Client: The target is a Toprim domain-containing protein from unclassified Theionarchaea: MKENVLTLIESLKKEESAIILVEGQRDVVALRKLGINHDIKKISGKRVFDDLSFLKGKNVIILTDFDRNGRALFKRIRNELEVMGFSPNVYYWQQLKNATKGQIKGIEELSQFSE

The starting antibody Fv, numbered sequentially along its heavy (H:) and light (L:) chains, is: VH: EVKLVESGGGLVKLGGSLKLSCAASGFTFSEYAMSWVRQTPEKRLELVAAIRRSGSSTYYPDTVKGLFTISRDNAKNTLYLQMSRLKSEDTALYYCTRFPLYGYKGIETMYWGQGTSVTVSS VL: DIVLTQSTSSLSASLGDRVTITCRASQDLYKKLSWYQQRPDGTVKLLIYYASRLQSGVPSRFSGSGSGTDYSLTITNLEQEDIATYFCQQYMNKYFLTFGGGTKLEIK

Here is the predicted structure of the unmutated complex.
């Protein structure tokens, strides 16, 4: 598990033009502890954001929690972005969820793999 | 008009080396990640190398890692593939490809050149 | 690696027909799937991206559908220029692209 998660984190660091959408501030802190330096935006309220112009031309990566609520939010955010014409990157959410299956509930908990 | 023109293919002996080139025009080359995709005689398509737009990071599948080297010269709008220690399995049609941008409304186009043929013979 | 399976390797149809080409993935692609046309001369052209979005300049007789692991390309009113091999391709991550085995379409 730890080796697979760290491999995915290193791959995420190498992404170009990335912007990461997360649920809250604790997720931002966890990703920064792992050495992720991409732009990170917190998902708020009923819609992803009031103005989506900052996402144009970006590799939009959704990283919500892996529990029931996080999976529901992931689907909603993906669908909202799709309606607006975006093609969000779902690779890291899917791979991290699979690599941590049943042992990690959310993005905040990934910081345990930082050294 | 987007154009990708490959060159440098040909017949090469087992264990030999070959360098492919791809001349790009019709777009801002330095803004796009690039790749090489090959089609085997069995018609199977596989990505064999990819490179970030700046050239700062590369990717290779295990089958060619340590044997192929992708590079780019953004000043010359040219993509390269250096192939070493060639095996019969490397016989293929090699396409220069431009990766799609992650996008908003239609910016998700992978563009393909015409390909250059490489034949590895004993 | 994400495996893409096109169960039909060759397909024969008449002018004016409707054909459907399928692609099954080994895992959920979240619609990150494209369809490409490879003509007999080797030229490759994007038809469909994000499972169902038609690329600019592609005739509307081409359409894509699907989600999860099951995707299809439909061609209506087949024309002579549609003689080609059709590939699905997943792009969940640009460094881990994989392709289906292709479906060769012949007009007869």
């Amino acid at each position: 598990m730890k080796e697979n998660v760290l491999t995915l984190i290193e791959s995420l660091k190498k992404e170009e033009s990335a912007i990461i959408l997360v649920e809250g501030q604790r997720d931002v802190v966890a990703l920064r502890k792992l050495g992720i330096n991409h732009d990170i935006k917190k998902i708020s309220g009923k819609r992803v954001f009031d103005d989506l112009s900052f996402l144009k031309g970006k590799n939009v990566i959704i990283l919500t929690d892996f529990d029931r609520n996080g999976r529901a939010l992931f689907k909603r955010i993906r669908n909202e972005l799709e309606v607006m014409g975006f093609s969000p990157n779902v690779y890291y959410w899917q791979q991290l969820k699979n690599a941590t299956k049943g042992q990690i509930k959310g993005i905040e908990e990934l910081s345990q793999f930082s050294e | 008009e987007v154009k990708l023109v490959e060159s440098g293919g040909g017949l090469v002996k087992l264990g030999g080396s070959l360098k492919l080139s791809c001349a790009a025009s019709g777009f801002t080359f330095s803004e796009y990640a690039m790749s090489w995709v090959r089609q085997t005689p069995e018609k199977r398509l596989e990505l064999v190398a990819a490179i970030r737009r700046s050239g700062s990071s590369t990717y290779y599948p295990d089958t060619v890692k340590g044997l192929f080297t992708i590079s780019r010269d953004n000043a010359k709008n040219t993509l390269y593939l250096q192939m070493s220690r060639l095996k019969s399995e490397d016989t293929a049609l090699y396409y220069c490809t431009r990766f799609p941008l992650y996008g908003y409304k239609g910016i998700e186009t992978m563009y393909w050149g015409q390909g250059t043929s490489v034949t590895v013979s004993s | 690696d994400i495996v893409l399976t096109q169960s039909t390797s060759s397909l024969s149809a008449s002018l004016g027909d409707r054909v459907t080409i399928t692609c099954r993935a080994s895992q959920d692609l979240y619609k990150k799937l494209s369809w490409y046309q490879q003509r007999p001369d080797g030229t490759v052209k994007l038809l469909i991206y994000y499972a169902s979005r038609l690329q600019s300049g592609v005739p509307s007789r081409f359409s894509g559908s699907g989600s999860g692991t099951d995707y299809s390309l439909t061609i209506t009113n087949l024309e002579q220029e549609d003689i080609a091999t059709y590939f699905c391709q997943q792009y969940m991550n640009k460094y881990f692209l994989t392709f289906g085995g292709g479906t060769k379409l012949e007009i007869k």

Consultant: Every structure here, and every verdict on whether binding rises, falls or holds, is computed rather than measured.

Client: What would you expect H:R52L to do to binding strength, if anything?

Consultant: Probably weaken it. In CDR-H2, H:Arg52 forms a salt bridge with the target's Glu16 and lies against Lys14, hydrogen-bonding to its backbone. Leucine can make neither polar interaction, and the mutant cannot be placed reliably on the target.

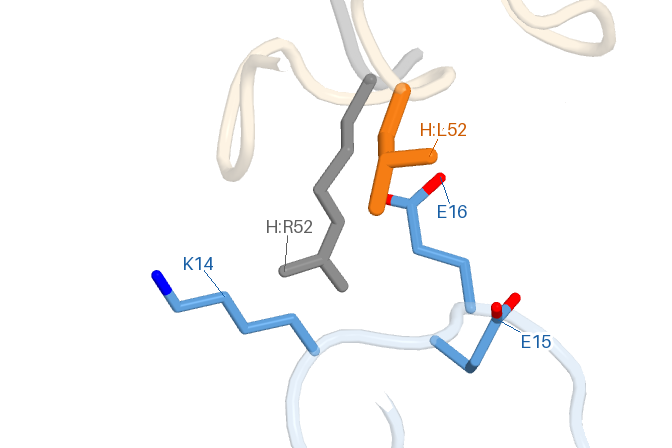
H:R52L beside target Lys14, Glu15 and Glu16, with the old side chain gray, the new one orange and the target blue. These views use one predicted model apiece and draw its polar contacts as dashes; the text goes by what most predictions agree on, which may be fewer bonds.

Client: What's the predicted effect of L:K94P?

Consultant: Positive. L:Lys94 in CDR-L3 has no lasting target contact, whereas proline rests against the target's Tyr91, and H:Arg52 gains a salt bridge to Glu15. Proline may also steady the loop. This mutant becomes the working design.

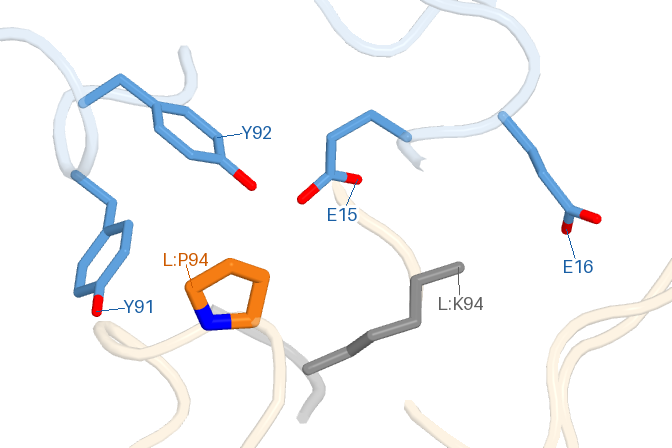
L:K94P with target Glu15, Glu16, Tyr91 and Tyr92.

Client: Would H:L101H strengthen the grip?

Consultant: No, predicted binding stays roughly where it was. Neither leucine nor histidine at this CDR-H3 position engages the target steadily. A backbone hydrogen bond from H:Lys105 to the target's Gly85 disappears, apparently at little cost. Leucine stays.

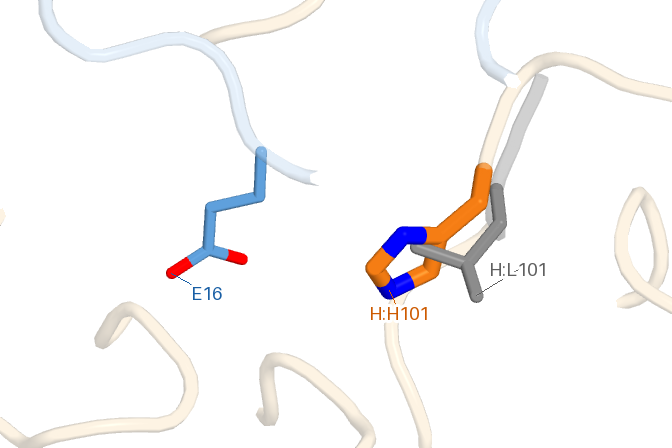
H:L101H with target Glu16.

Client: What should I expect from H:Y102L?

Consultant: Probably much weaker binding. H:Tyr102 in CDR-H3 lies against the target's Asn59 and Asn89, and with leucine no dependable pose emerges. A purely hydrocarbon side chain may suit those polar neighbours poorly.

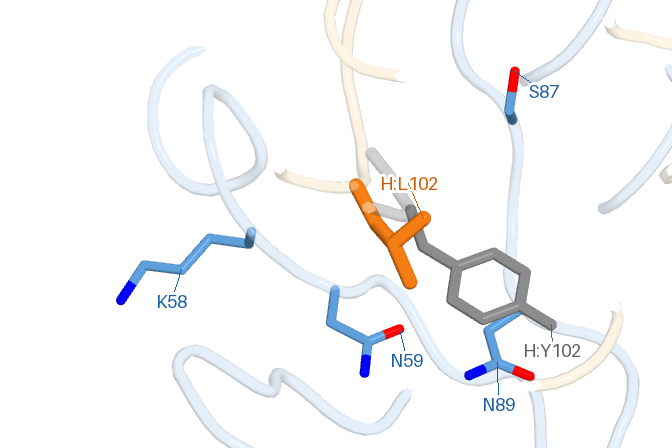
H:Y102L with target Lys58, Asn59, Ser87 and Asn89.

Client: And the predicted effect of L:Y30L?

Consultant: Negative. L:Tyr30 in CDR-L1 spans the target's Phe74, Arg78, Val90 and Gln94. Leucine keeps the two hydrophobic partners but loses the two polar ones. A new contact between L:Lys32 and Val90 evidently does not compensate.

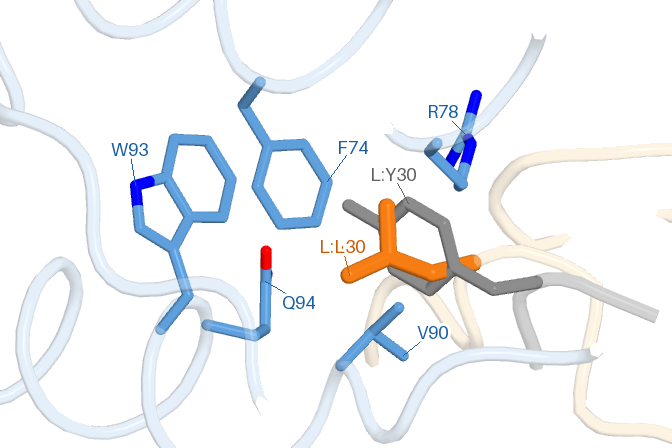
L:Y30L with target Phe74, Arg78, Val90, Trp93 and Gln94.

Client: Would H:R53Y tighten the hold on the target?

Consultant: No, it is predicted to loosen it. H:Arg53 in CDR-H2 makes a salt bridge and a backbone hydrogen bond to the target's Glu16, plus a hydrogen bond to Ser17. Tyrosine merely leans on Glu16, suggesting that this acidic loop needs polar bonds as well as bulk.

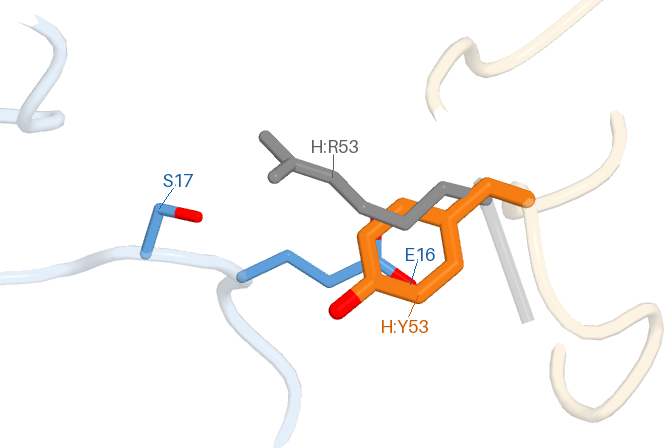
H:R53Y with target Glu16 and Ser17.

Client: What would you expect L:Y30N to do?

Consultant: Probably weaken binding a great deal. The mutant's position on the target becomes uncertain. Asparagine is presumably too short and polar to cover the patch from Phe74 to Val90 as tyrosine does.

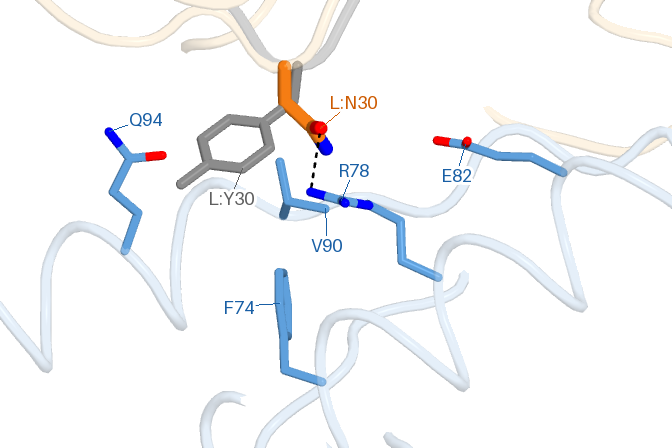
L:Y30N with target Phe74, Arg78, Glu82, Val90 and Gln94.

Client: What's predicted for L:Y95I?

Consultant: Negative. L:Tyr95 in CDR-L3 touches Ser11 in a target helix and hydrogen-bonds to its backbone. Isoleucine, shorter and unable to donate that bond, makes no persistent contact.

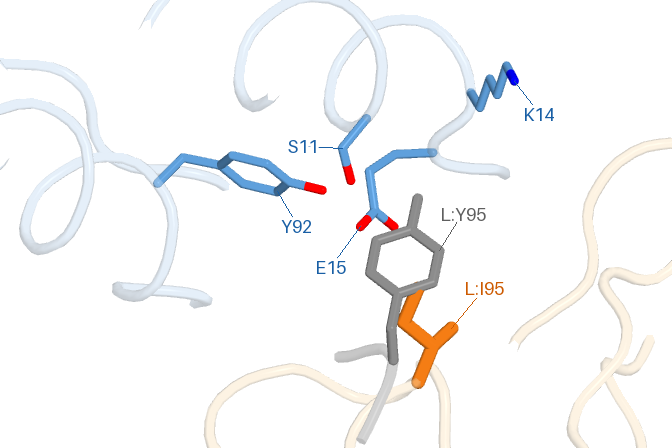
L:Y95I with target Ser11, Lys14, Glu15 and Tyr92.

Client: Would L:Y95W strengthen the grip?

Consultant: Yes, greatly, by prediction. Tryptophan gives up Ser11 but lies against the target's Lys14 and hydrogen-bonds to Glu15 and Tyr92, while L:Pro94 now touches Glu15. The site seems to reward a large ring with a hydrogen-bond donor. This mutation joins L:K94P in the working design.

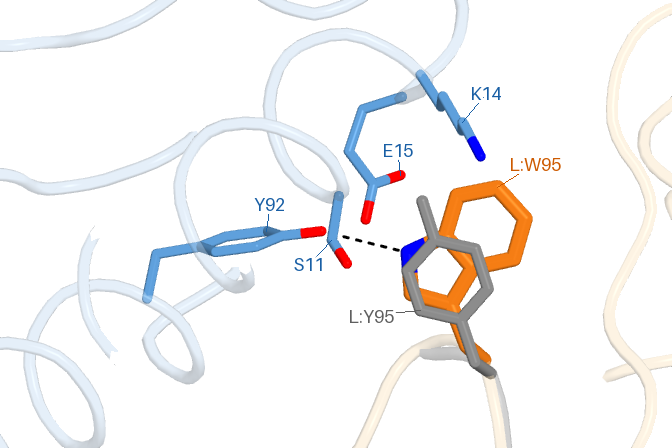
L:Y95W with target Ser11, Lys14, Glu15 and Tyr92.

Client: What do you expect of H:Y102N?

Consultant: Probably stronger binding. Asparagine keeps tyrosine's contact with the target's Asn89. L:Arg53 gains a contact with Gly85, while L:Met92 leaves Tyr91 and L:Trp95 loses its bond to Glu15. That mixed exchange does not explain the gain, though tyrosine and asparagine both offer a polar group that leucine lacks. The working design takes this mutation too.

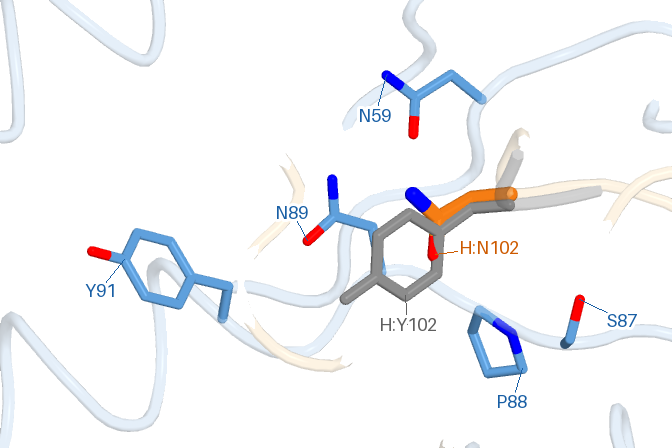
H:Y102N with target Asn59, Ser87, Pro88, Asn89 and Tyr91.

Client: What's the predicted effect of L:M92R?

Consultant: Strongly negative. L:Met92 in CDR-L3 nestles against the target's Val90 and Gln94. Arginine yields no trustworthy pose, perhaps because it brings a bulky charge to a partly hydrophobic spot.

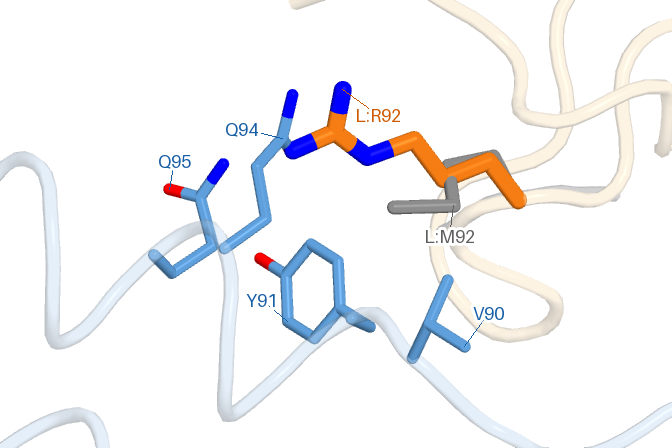
L:M92R, laid onto the earlier design's pose, with target Val90, Tyr91, Gln94 and Gln95.

Client: Would L:N93G improve the grip?

Consultant: No, the modelled grip weakens. L:Asn93 rests against the target's Tyr91, which glycine hardly reaches. H:Ser57 also loses Lys14, H:Lys105 its backbone bond to Gly85, and L:Tyr30 its contact with Phe74. A more flexible CDR-L3 may unsettle the wider fit.

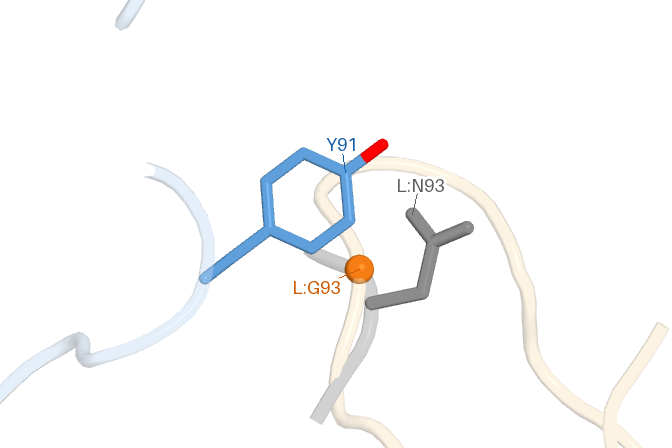
L:N93G with target Tyr91.

Client: What would L:R53L do, if anything?

Consultant: Probably weaken binding. L:Arg53 in CDR-L2 hydrogen-bonds to the target backbone at Glu82 and Phe86 and touches Gly85. Leucine does none of this, and the salt bridge from L:Lys31 to Glu82 goes too. New contacts, including a bond from H:Lys105 to the Glu82 backbone, apparently fall short of replacing them.

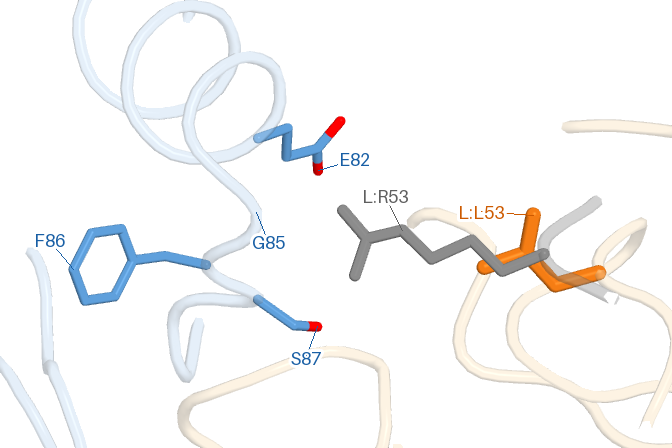
L:R53L with target Glu82, Gly85, Phe86 and Ser87.

Client: And the predicted effect of H:G103Y?

Consultant: Very negative. Tyrosine preserves this CDR-H3 glycine's backbone bond to the target's Ser87 and adds contacts with Asn59 and Ser87. However, H:Ser54 loses its hydrogen bonds to Glu16, and H:Ser57 leaves Lys14. The added bulk may shift the binder enough to loosen CDR-H2.

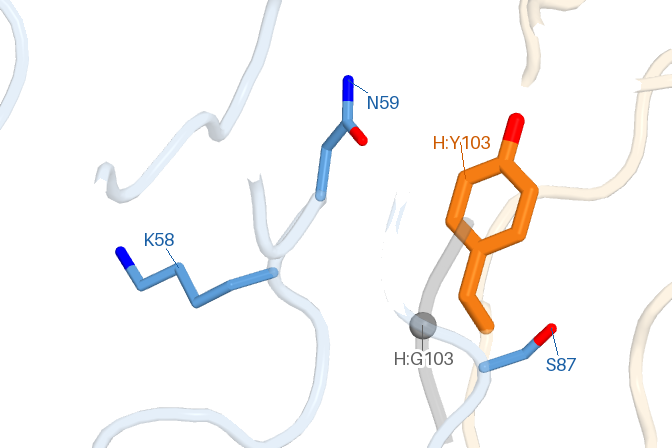
H:G103Y with target Lys58, Asn59 and Ser87.

Client: Would L:Y30F strengthen the hold?

Consultant: No, it is predicted to weaken it sharply. Phenylalanine keeps all of tyrosine's partners, so local contacts do not explain why the hydroxyl matters. Farther away, H:Arg53 and H:Ser54 lose contacts with the target's Glu16 and H:Asn102 leaves Asn89, while H:Arg52 and L:Gln27 gain contacts.

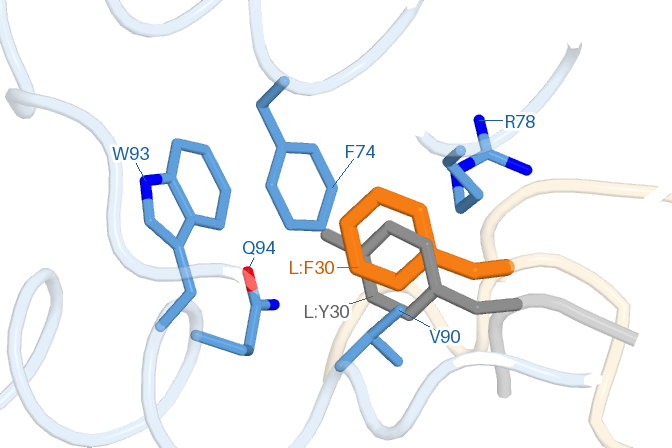
L:Y30F with target Phe74, Arg78, Val90, Trp93 and Gln94.

Client: What would you expect from H:R52S?

Consultant: Probably far weaker binding. Serine still touches the target's Glu16 but cannot replace arginine's salt bridge to Glu15. The hydrogen bonds from H:Lys105 to Gly85 and from L:Trp95 to Tyr92 also vanish. Together with the leucine mutant, this points to a need for a long, positive side chain.

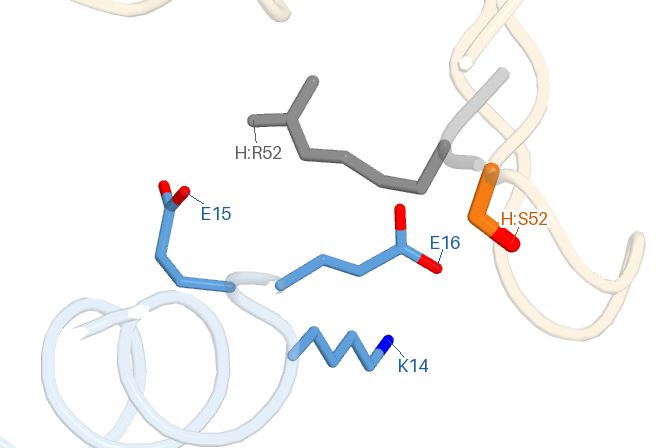
H:R52S with target Lys14, Glu15 and Glu16.

Client: Which design comes out best overall?

Consultant: The one carrying L:K94P/L:Y95W/H:Y102N, predicted to bind far better than the start, with a confidently modelled interface: VH: EVKLVESGGGLVKLGGSLKLSCAASGFTFSEYAMSWVRQTPEKRLELVAAIRRSGSSTYYPDTVKGLFTISRDNAKNTLYLQMSRLKSEDTALYYCTRFPLNGYKGIETMYWGQGTSVTVSS VL: DIVLTQSTSSLSASLGDRVTITCRASQDLYKKLSWYQQRPDGTVKLLIYYASRLQSGVPSRFSGSGSGTDYSLTITNLEQEDIATYFCQQYMNPWFLTFGGGTKLEIK

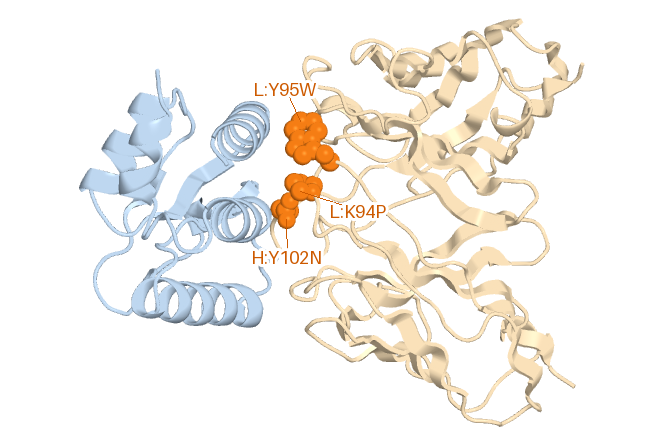
The whole final complex, with the target pale blue, the binder pale orange and side chains that differ from the start as orange spheres.

Client: So what does this target want from a binder?

Consultant: The predictions favor arginines at H:52 and H:53, facing the target's acidic Glu15–Glu16 loop, and at L:53, reaching the backbone of Glu82 and Phe86. They favor tyrosine specifically at L:30, over the patch around Phe74 and Val90. Along CDR-L3, they prefer methionine at L:92 against Val90, asparagine at L:93 and proline at L:94 against Tyr91, and tryptophan at L:95 against Lys14 and Tyr92. In CDR-H3, they favor a small polar asparagine at H:102 beside Asn89, and glycine at H:103, bonded to the Ser87 backbone.

They argue against uncharged replacements for those arginines, aliphatic side chains at L:30, L:95 or H:102, arginine at L:92, glycine at L:93 and bulk at H:103. Even a mutation that keeps or adds local contacts can lower predicted binding, so the whole interface needs checking.